Scientist: What is the starting design, and how does it sit? The target is an MpsC domain-containing protein of a Na+-translocating membrane potential-generating system from Bacillota.

Target sequence: MKHPGQMVSAEQLIERQIARLIKENIGKGPVSTEVKITEDLVVCCFEGYLTKAEELIIGSGYSEKIIEYRSRYVTQCISEIETILKEILNRKIKSFFPSWIPEKNLACWTIFLD

Starting antibody Fv: VH: QVQLQESGPGLVKPSETLSLTCTVSGFSDSDYSIHWVRQAPGKGLEWLGVIDLDGETDYNTPFTSRLTISVDTSKNQFSLKLSSVTAADTAVYYCARSKYLPLDHWGQGTLVTVSS VL: EIVLTQSPDFQSVTPKEKVTITCRASQSVINLLHWYQQKPDQSPKLLIKHASALQSGIPSRFSGSGSGTDFTLTINSLEAEDAATYYCQQALVAPLTFGQGTKLEIK

Predicted starting complex, target first:
Amino acid sequence: MKHPGQMVSAEQLIERQIARLIKENIGKGPVSTEVKITEDLVVCCFEGYLTKAEELIIGSGYSEKIIEYRSRYVTQCISEIETILKEILNRKIKSFFPSWIPEKNLACWTIFLD
Amino acid sequence: QVQLQESGPGLVKPSETLSLTCTVSGFSDSDYSIHWVRQAPGKGLEWLGVIDLDGETDYNTPFTSRLTISVDTSKNQFSLKLSSVTAADTAVYYCARSKYLPLDHWGQGTLVTVSS
Amino acid sequence: EIVLTQSPDFQSVTPKEKVTITCRASQSVINLLHWYQQKPDQSPKLLIKHASALQSGIPSRFSGSGSGTDFTLTINSLEAEDAATYYCQQALVAPLTFGQGTKLEIK
């Protein structure tokens, strides 16, 4: 669970910018975003990212379709994500690995930095 | 072009509240934050806290009970209030800007002396 | 919180010499370390961001290097106007912290 009002660290700035990006591109942002930065790795974890429409179809066995759609959308956003990382970390993306658990409304992106 | 100016009373009595204003001009960006940093005479720099344009704040741990940072975007003014001051709060107080990057613009600083 | 320890605390230097100031972090700050210069009676000024990126308007005699826990600010050919106190600062996690400062004086 993230703390409201924390805006000072690189992790917090990336959390805000990525959440904003998701909201702009999908129409709804995650309820919470947590970012951890190591030497060459950024891990972004999201809770509560599903839209109302997506929540309705999970019970009918459409989790794999949600994962496919979300992964396609993130792929289209990689350059915008990289711009955020360049501005805050002065780093580029080497590799990007999104993971999704729609049944739990959880996701985690693993980003390797160049 | 970008300018920050601190203002406020130079002398504050112990146990009272220190109140400062940072007036910002020359910004065209829609997303930045203002940090407050102080420097006791002859000493180093101490980060106090930060506020963004949405009013979200974060404070250095020793100050969480005494420090309030606020913003009035209609006046481009940022305020700092530090309650229950002692002589240890005597310092030059700076406001400084950050947009995604380190503190790239600083005000001139204003000396506040806490004296009984 | 992350403690930054600079070395040396004070150095008397001759113009045209190469000067090296170090900053050690108590834990990794990756490349999120910035350097500031503060001349007497002035506010701090950003010199180096992200350990090694020179801020616009800063002379090329200043450079920064390092990552993780060990960082260096170098002034390749010191000028009289470089007499100042230099601070490193980490921006990886809150609270933001500064080194204790390194004061350079000109002989």

Colleague: Structures and outcomes here are all computed, by comparing predicted interfaces, rather than measured. Numbering is sequential along each chain; binder residues carry VH or VL, and all others are the target's.

VH Asp31 and Asp52 form salt bridges with target Arg20 and Arg16, respectively, and VH Tyr100 lies against Gln17, Glu87 and Ile88. Both chains surround Val8. VL also covers Ile37 to Glu39 and hydrogen-bonds to the backbone of Ala10, Ile88 and Leu89.

Scientist: What happens with VH D52N and D58E plus VL I30L and A53V?

Colleague: VH Asp52 touches Met7 besides Arg16, VH Asp58 meets Gln6 and Val8, VL Ile30 covers Ile37 to Glu39, and VL Ala53 grazes Asn90. The mutant is predicted to be beneficial and becomes the running best. Yet the VH 52 salt bridge, some packing and one Ala10 hydrogen bond disappear, so the contacts don't explain the gain.

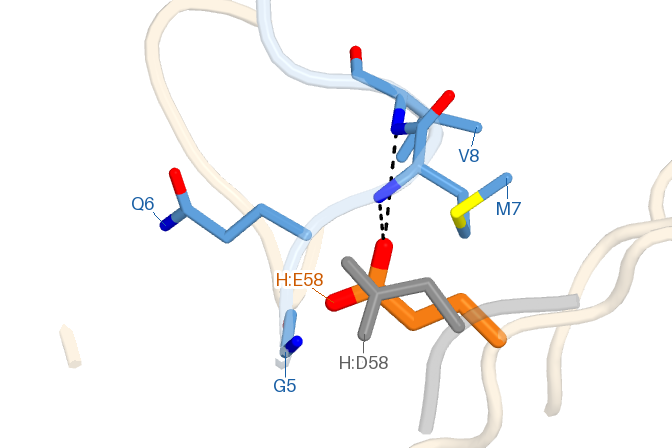
VH D58E, old side chain gray and new orange, beside target Gln6 and Val8 in blue. Throughout, dashed lines are the polar contacts of just the one model drawn; the description keeps to bonds found in a majority of the models.

Scientist: And VH D31K with VL V93Q?

Colleague: VH Asp31 bonds to Gln17 and Arg20; VL Val93 brushes Ser9. The pair is predicted to be neutral, so the running best stays. The lysine puts positive charge near Arg20, perhaps offset by a new hydrogen bond from VH Tyr100 to Glu87.

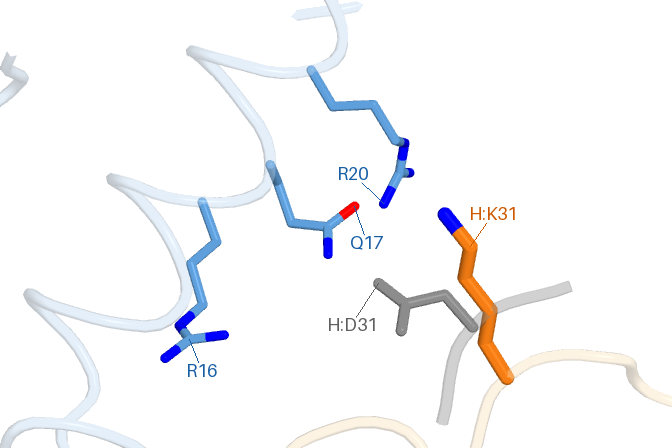
VH D31K near target Arg16, Gln17 and Arg20.

Scientist: What about VH E58L with VL V53H?

Colleague: VH Glu58 rests on Gln6, and VL Val53 skims Asn90. The predicted effect is strongly negative. No reliable binding pose emerges, leaving the responsible edit unclear.

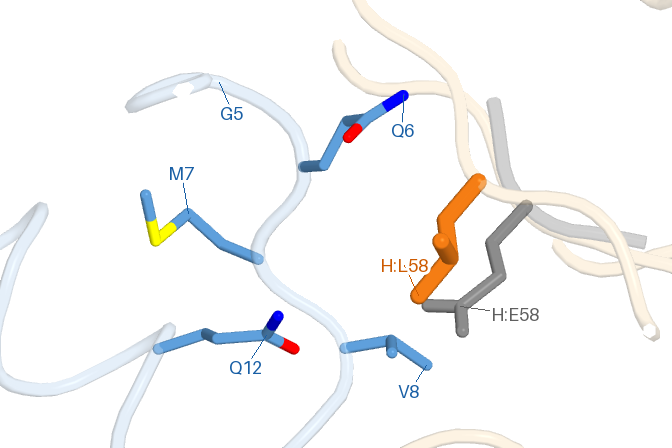
VH E58L near target Gly5 to Val8.

Scientist: How do VH E56H and Y100K fare with VL H50E and V93K?

Colleague: VH Glu56 touches Met7 and pairs with Arg16, while VH Tyr100 meets Gln17, Glu87 and Ile88. VL His50 contacts Ile88 to Asn90, and VL Val93 brushes Ser9. This mutant comes out far behind in the prediction. It has no dependable placement, plausibly because several anchors change chemistry at once.

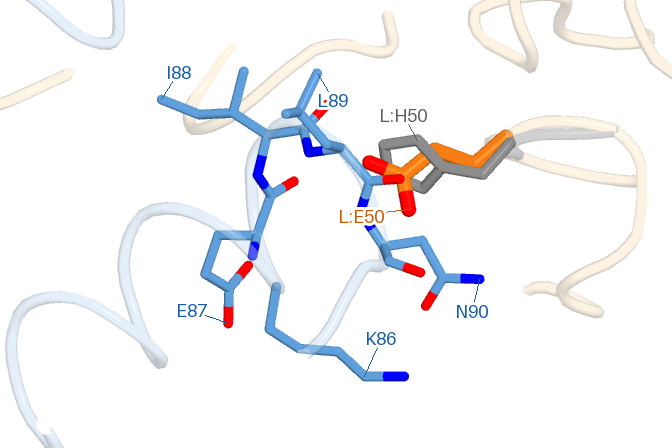
VL H50E, laid onto the earlier pose, beside target Lys86 to Asn90.

Scientist: And VH D54K with VL S28R?

Colleague: VH Asp54 only just reaches Arg16, as VL Ser28 does Glu39. The edits are expected to reduce affinity. The arginine gains a salt bridge with Glu39, but the lysine finds no stable partner. Reversing a charge near Arg16 may cost more than the bridge returns.

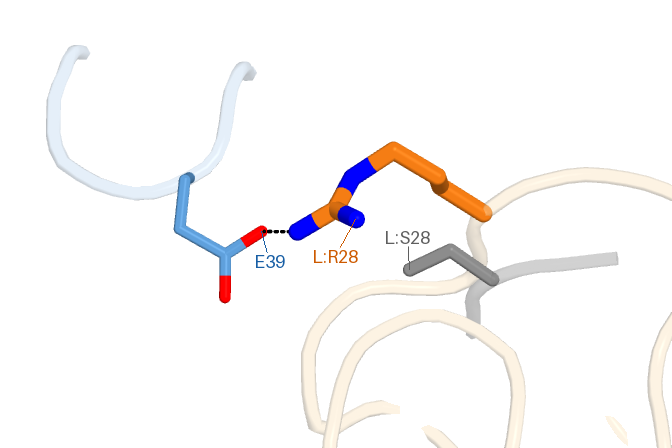
VL S28R beside target Glu39.

Scientist: What of VH D31I with VL N31G, L32I and A91V?

Colleague: VH Asp31 holds Gln17 and Arg20, VL Asn31 and Leu32 engage target Leu89, and VL Ala91 grazes Ala10. The set is predicted to be severely damaging. Packing against Leu89 survives and an Ala10 backbone bond appears, but both position 31 residues lose their polar bonds, a likely cost.

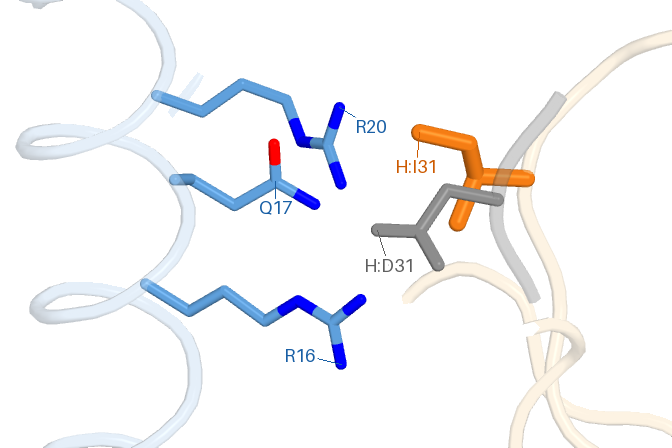
VH D31I near target Arg16, Gln17 and Arg20.

Scientist: And VL L30I with L92F?

Colleague: VL Leu30 touches Ile37 and Glu39; VL Leu92 bonds to Ala10. These are predicted to be tolerated, without displacing the running best. The Ile37 contact goes, while VL Ser67 gains a hydrogen bond to Glu39. The Ala10 bond persists, presumably because it uses only backbone atoms.

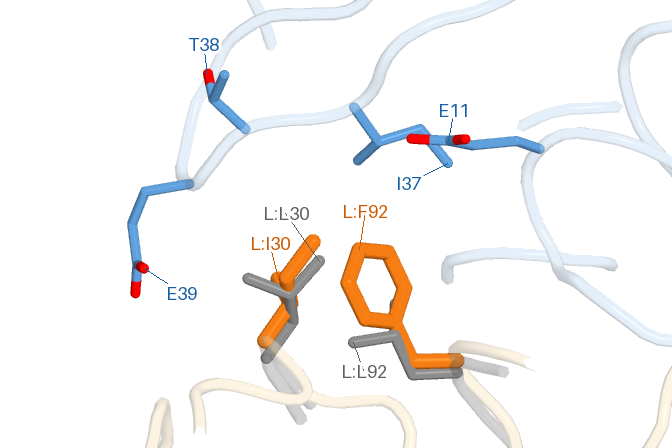
VL L30I and L92F with target Glu11 and Ile37 to Glu39.

Scientist: How about VH S30W with VL H50Q?

Colleague: VH Ser30 has no regular partner; VL His50 bonds to Ile88's backbone and lies along Ile88 to Asn90. The predicted effect is negative. Tryptophan reaches Arg20, and glutamine bonds to the Glu87 and Ile88 backbone. Losing the ring's packing and VL Leu92's Ala10 bond may outweigh that.

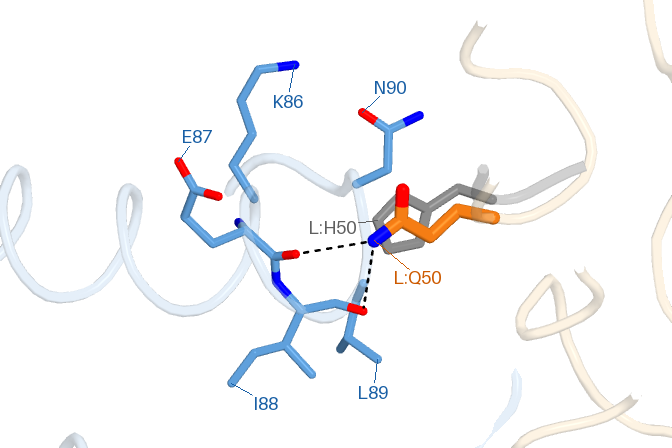
VL H50Q beside target Lys86 to Asn90.

Scientist: What do VH E58M and Y100R do?

Colleague: They replace the glutamate on Gln6 and the ring against Gln17, Glu87 and Ile88. The mutant is predicted to be highly deleterious. Its pose is uncertain, and either loss could be responsible.

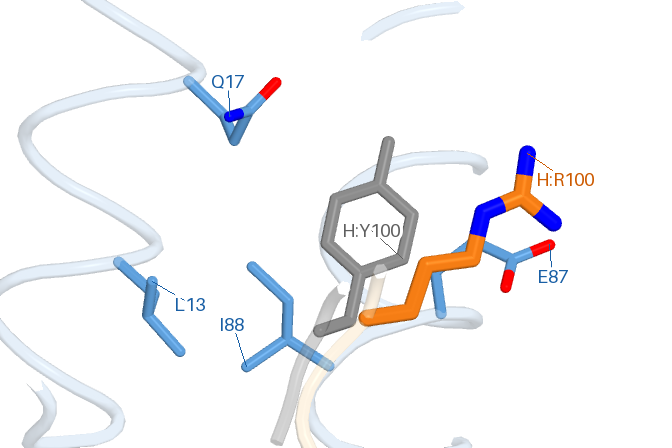
VH Y100R, laid onto the earlier pose, near target Gln17, Glu87 and Ile88.

Scientist: And VH S33F with VL A91S?

Colleague: VH Ser33 makes no lasting contact, and VL Ala91 grazes Ala10. This pair comes out far ahead in the prediction and becomes the running best. Phenylalanine settles against Met7, Val8 and Leu13, VL Ser91 makes only light contact, and VL Ala94's backbone bonds to Ser9. Covering that hydrophobic patch probably helps, though neither edit is tested alone.

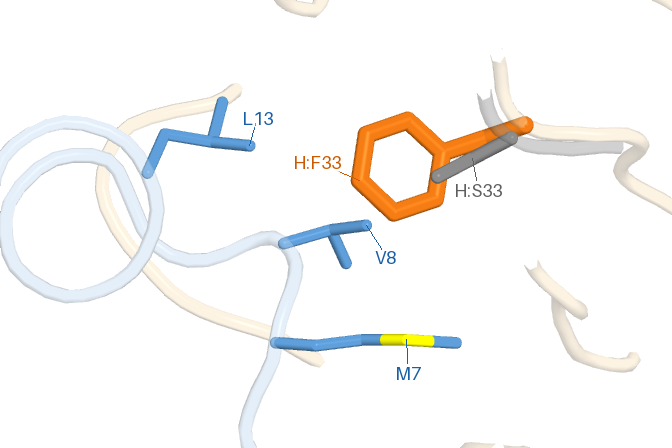
VH S33F with target Met7, Val8 and Leu13.

Scientist: What about VL L30K with L32D?

Colleague: VL Leu30 sits on Ile37 and Glu39, VL Leu32 on Leu89. The edits are expected to reduce affinity sharply. Those contacts vanish, as does VL His50's bond to Ile88, despite new polar bonds elsewhere. Charged side chains seem poorly suited to covering these nonpolar groups.

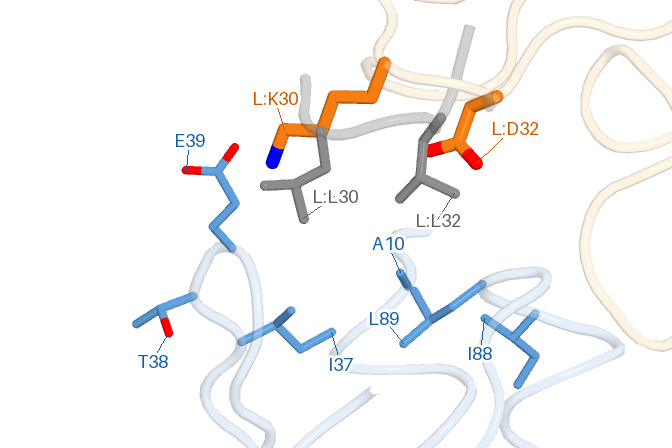
VL L30K and L32D with target Ile37, Glu39, Ile88 and Leu89.

Scientist: And VH L101I with L103F?

Colleague: VH Leu101 touches Leu13; VH Leu103 has no consistent target contact. The mutant is predicted to be advantageous and is the new running best. Isoleucine merely brushes Glu87 and phenylalanine stays off the target, but VH Tyr100 gains a hydrogen bond to Gln17, suggesting an indirect effect on loop shape.

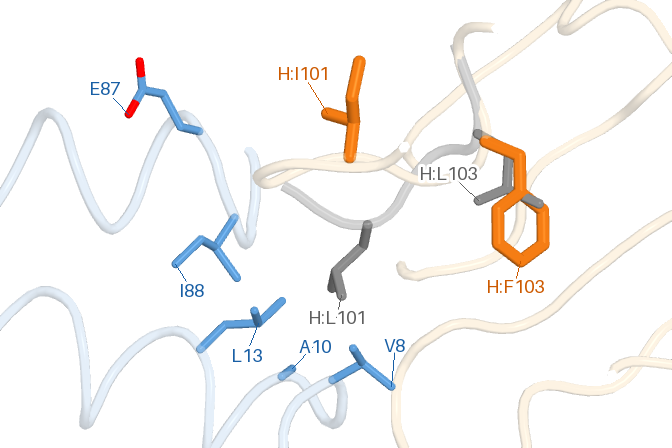
VH L101I and L103F with target Leu13, Glu87 and Ile88.

Scientist: What of VH S98T, I101L and F103L with VL L92D?

Colleague: Of the VH three, only Ile101 reaches the target, at Glu87; VL Leu92 bonds to Ala10. The predicted effect is strongly negative. VH Leu101 packs more widely, but that Ala10 bond, VH Tyr100's Gln17 bond and VH Phe33's Val8 contact all go, which probably matters more.

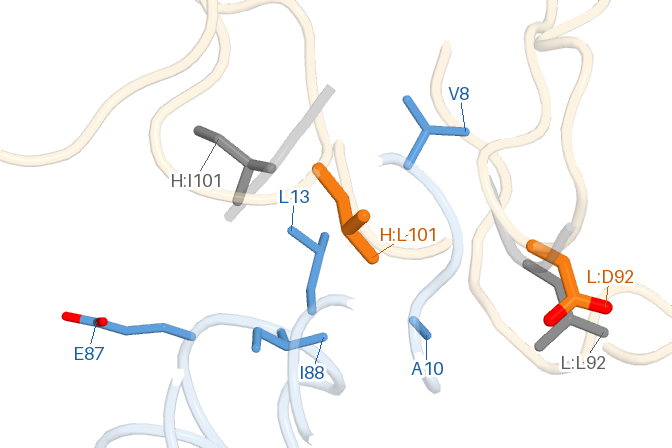
VH I101L and VL L92D with target Val8, Ala10, Leu13 and Ile88.

Scientist: And VH D31Y, E56F and T57L with VL L32V?

Colleague: VH Asp31 holds Gln17 and Arg20, VH Glu56 pairs with Arg16, VH Thr57 skims Gly5 and Met7, and VL Leu32 covers Leu89. The mutant falls far behind in the prediction. It lacks a convincing pose, possibly because both arginines lose their acidic partners.

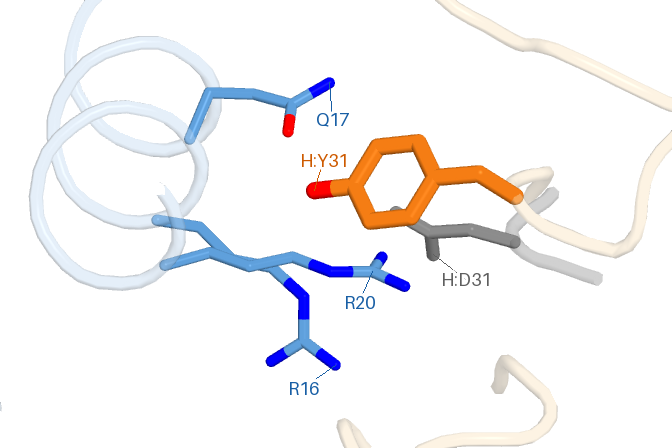
VH D31Y near target Arg16, Gln17 and Arg20.

Scientist: How does VH Y100S fare with VL L96I?

Colleague: VH Tyr100 bonds to Gln17 and leans on Glu87 and Ile88; VL Leu96 touches Val8. The pair is predicted to be deleterious. Isoleucine keeps Val8 while serine retains only Glu87, making the missing ring the likelier cause.

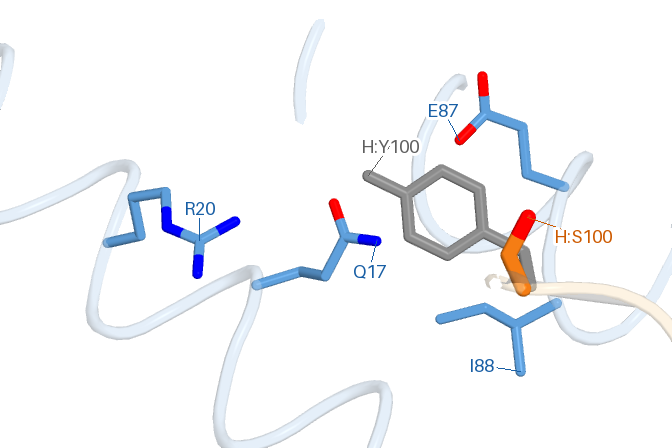
VH Y100S near target Gln17, Glu87 and Ile88.

Scientist: Which design is best overall?

Colleague: The one carrying VH S33F, D52N, D58E, L101I and L103F with VL I30L, A53V and A91S. It comes out far ahead of the start, with a confidently predicted interface.

Final design: VH: QVQLQESGPGLVKPSETLSLTCTVSGFSDSDYFIHWVRQAPGKGLEWLGVINLDGETEYNTPFTSRLTISVDTSKNQFSLKLSSVTAADTAVYYCARSKYIPFDHWGQGTLVTVSS VL: EIVLTQSPDFQSVTPKEKVTITCRASQSVLNLLHWYQQKPDQSPKLLIKHASVLQSGIPSRFSGSGSGTDFTLTINSLEAEDAATYYCQQSLVAPLTFGQGTKLEIK

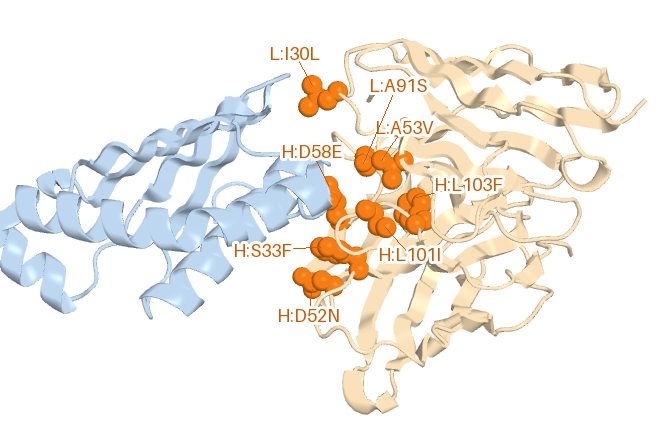
The final complex, target pale blue and binder pale orange, with side chains changed from the start as orange spheres.

Scientist: So what does this target want from a binder?

Colleague: Because edits come in groups, individual roles are inferred. The predictions favor aromatic rings at VH 33, over Met7, Val8 and Leu13, and at VH 100, against Gln17, Glu87 and Ile88. They favor acids facing Arg16 and Arg20, at VH 56 and 31, although one mutant tolerates lysine at 31. VH Glu58 supplies hydrogen bonds to the Met7 and Val8 backbone.

In VL, they favor aliphatic side chains at 30 and 32, with VL Asn31, His50 and the backbone of Leu92 bonding to the target's main chain. They argue against charging VL 30 and 32 together, shrinking VH Tyr100, making VH 58 hydrophobic, or removing several polar anchors at once.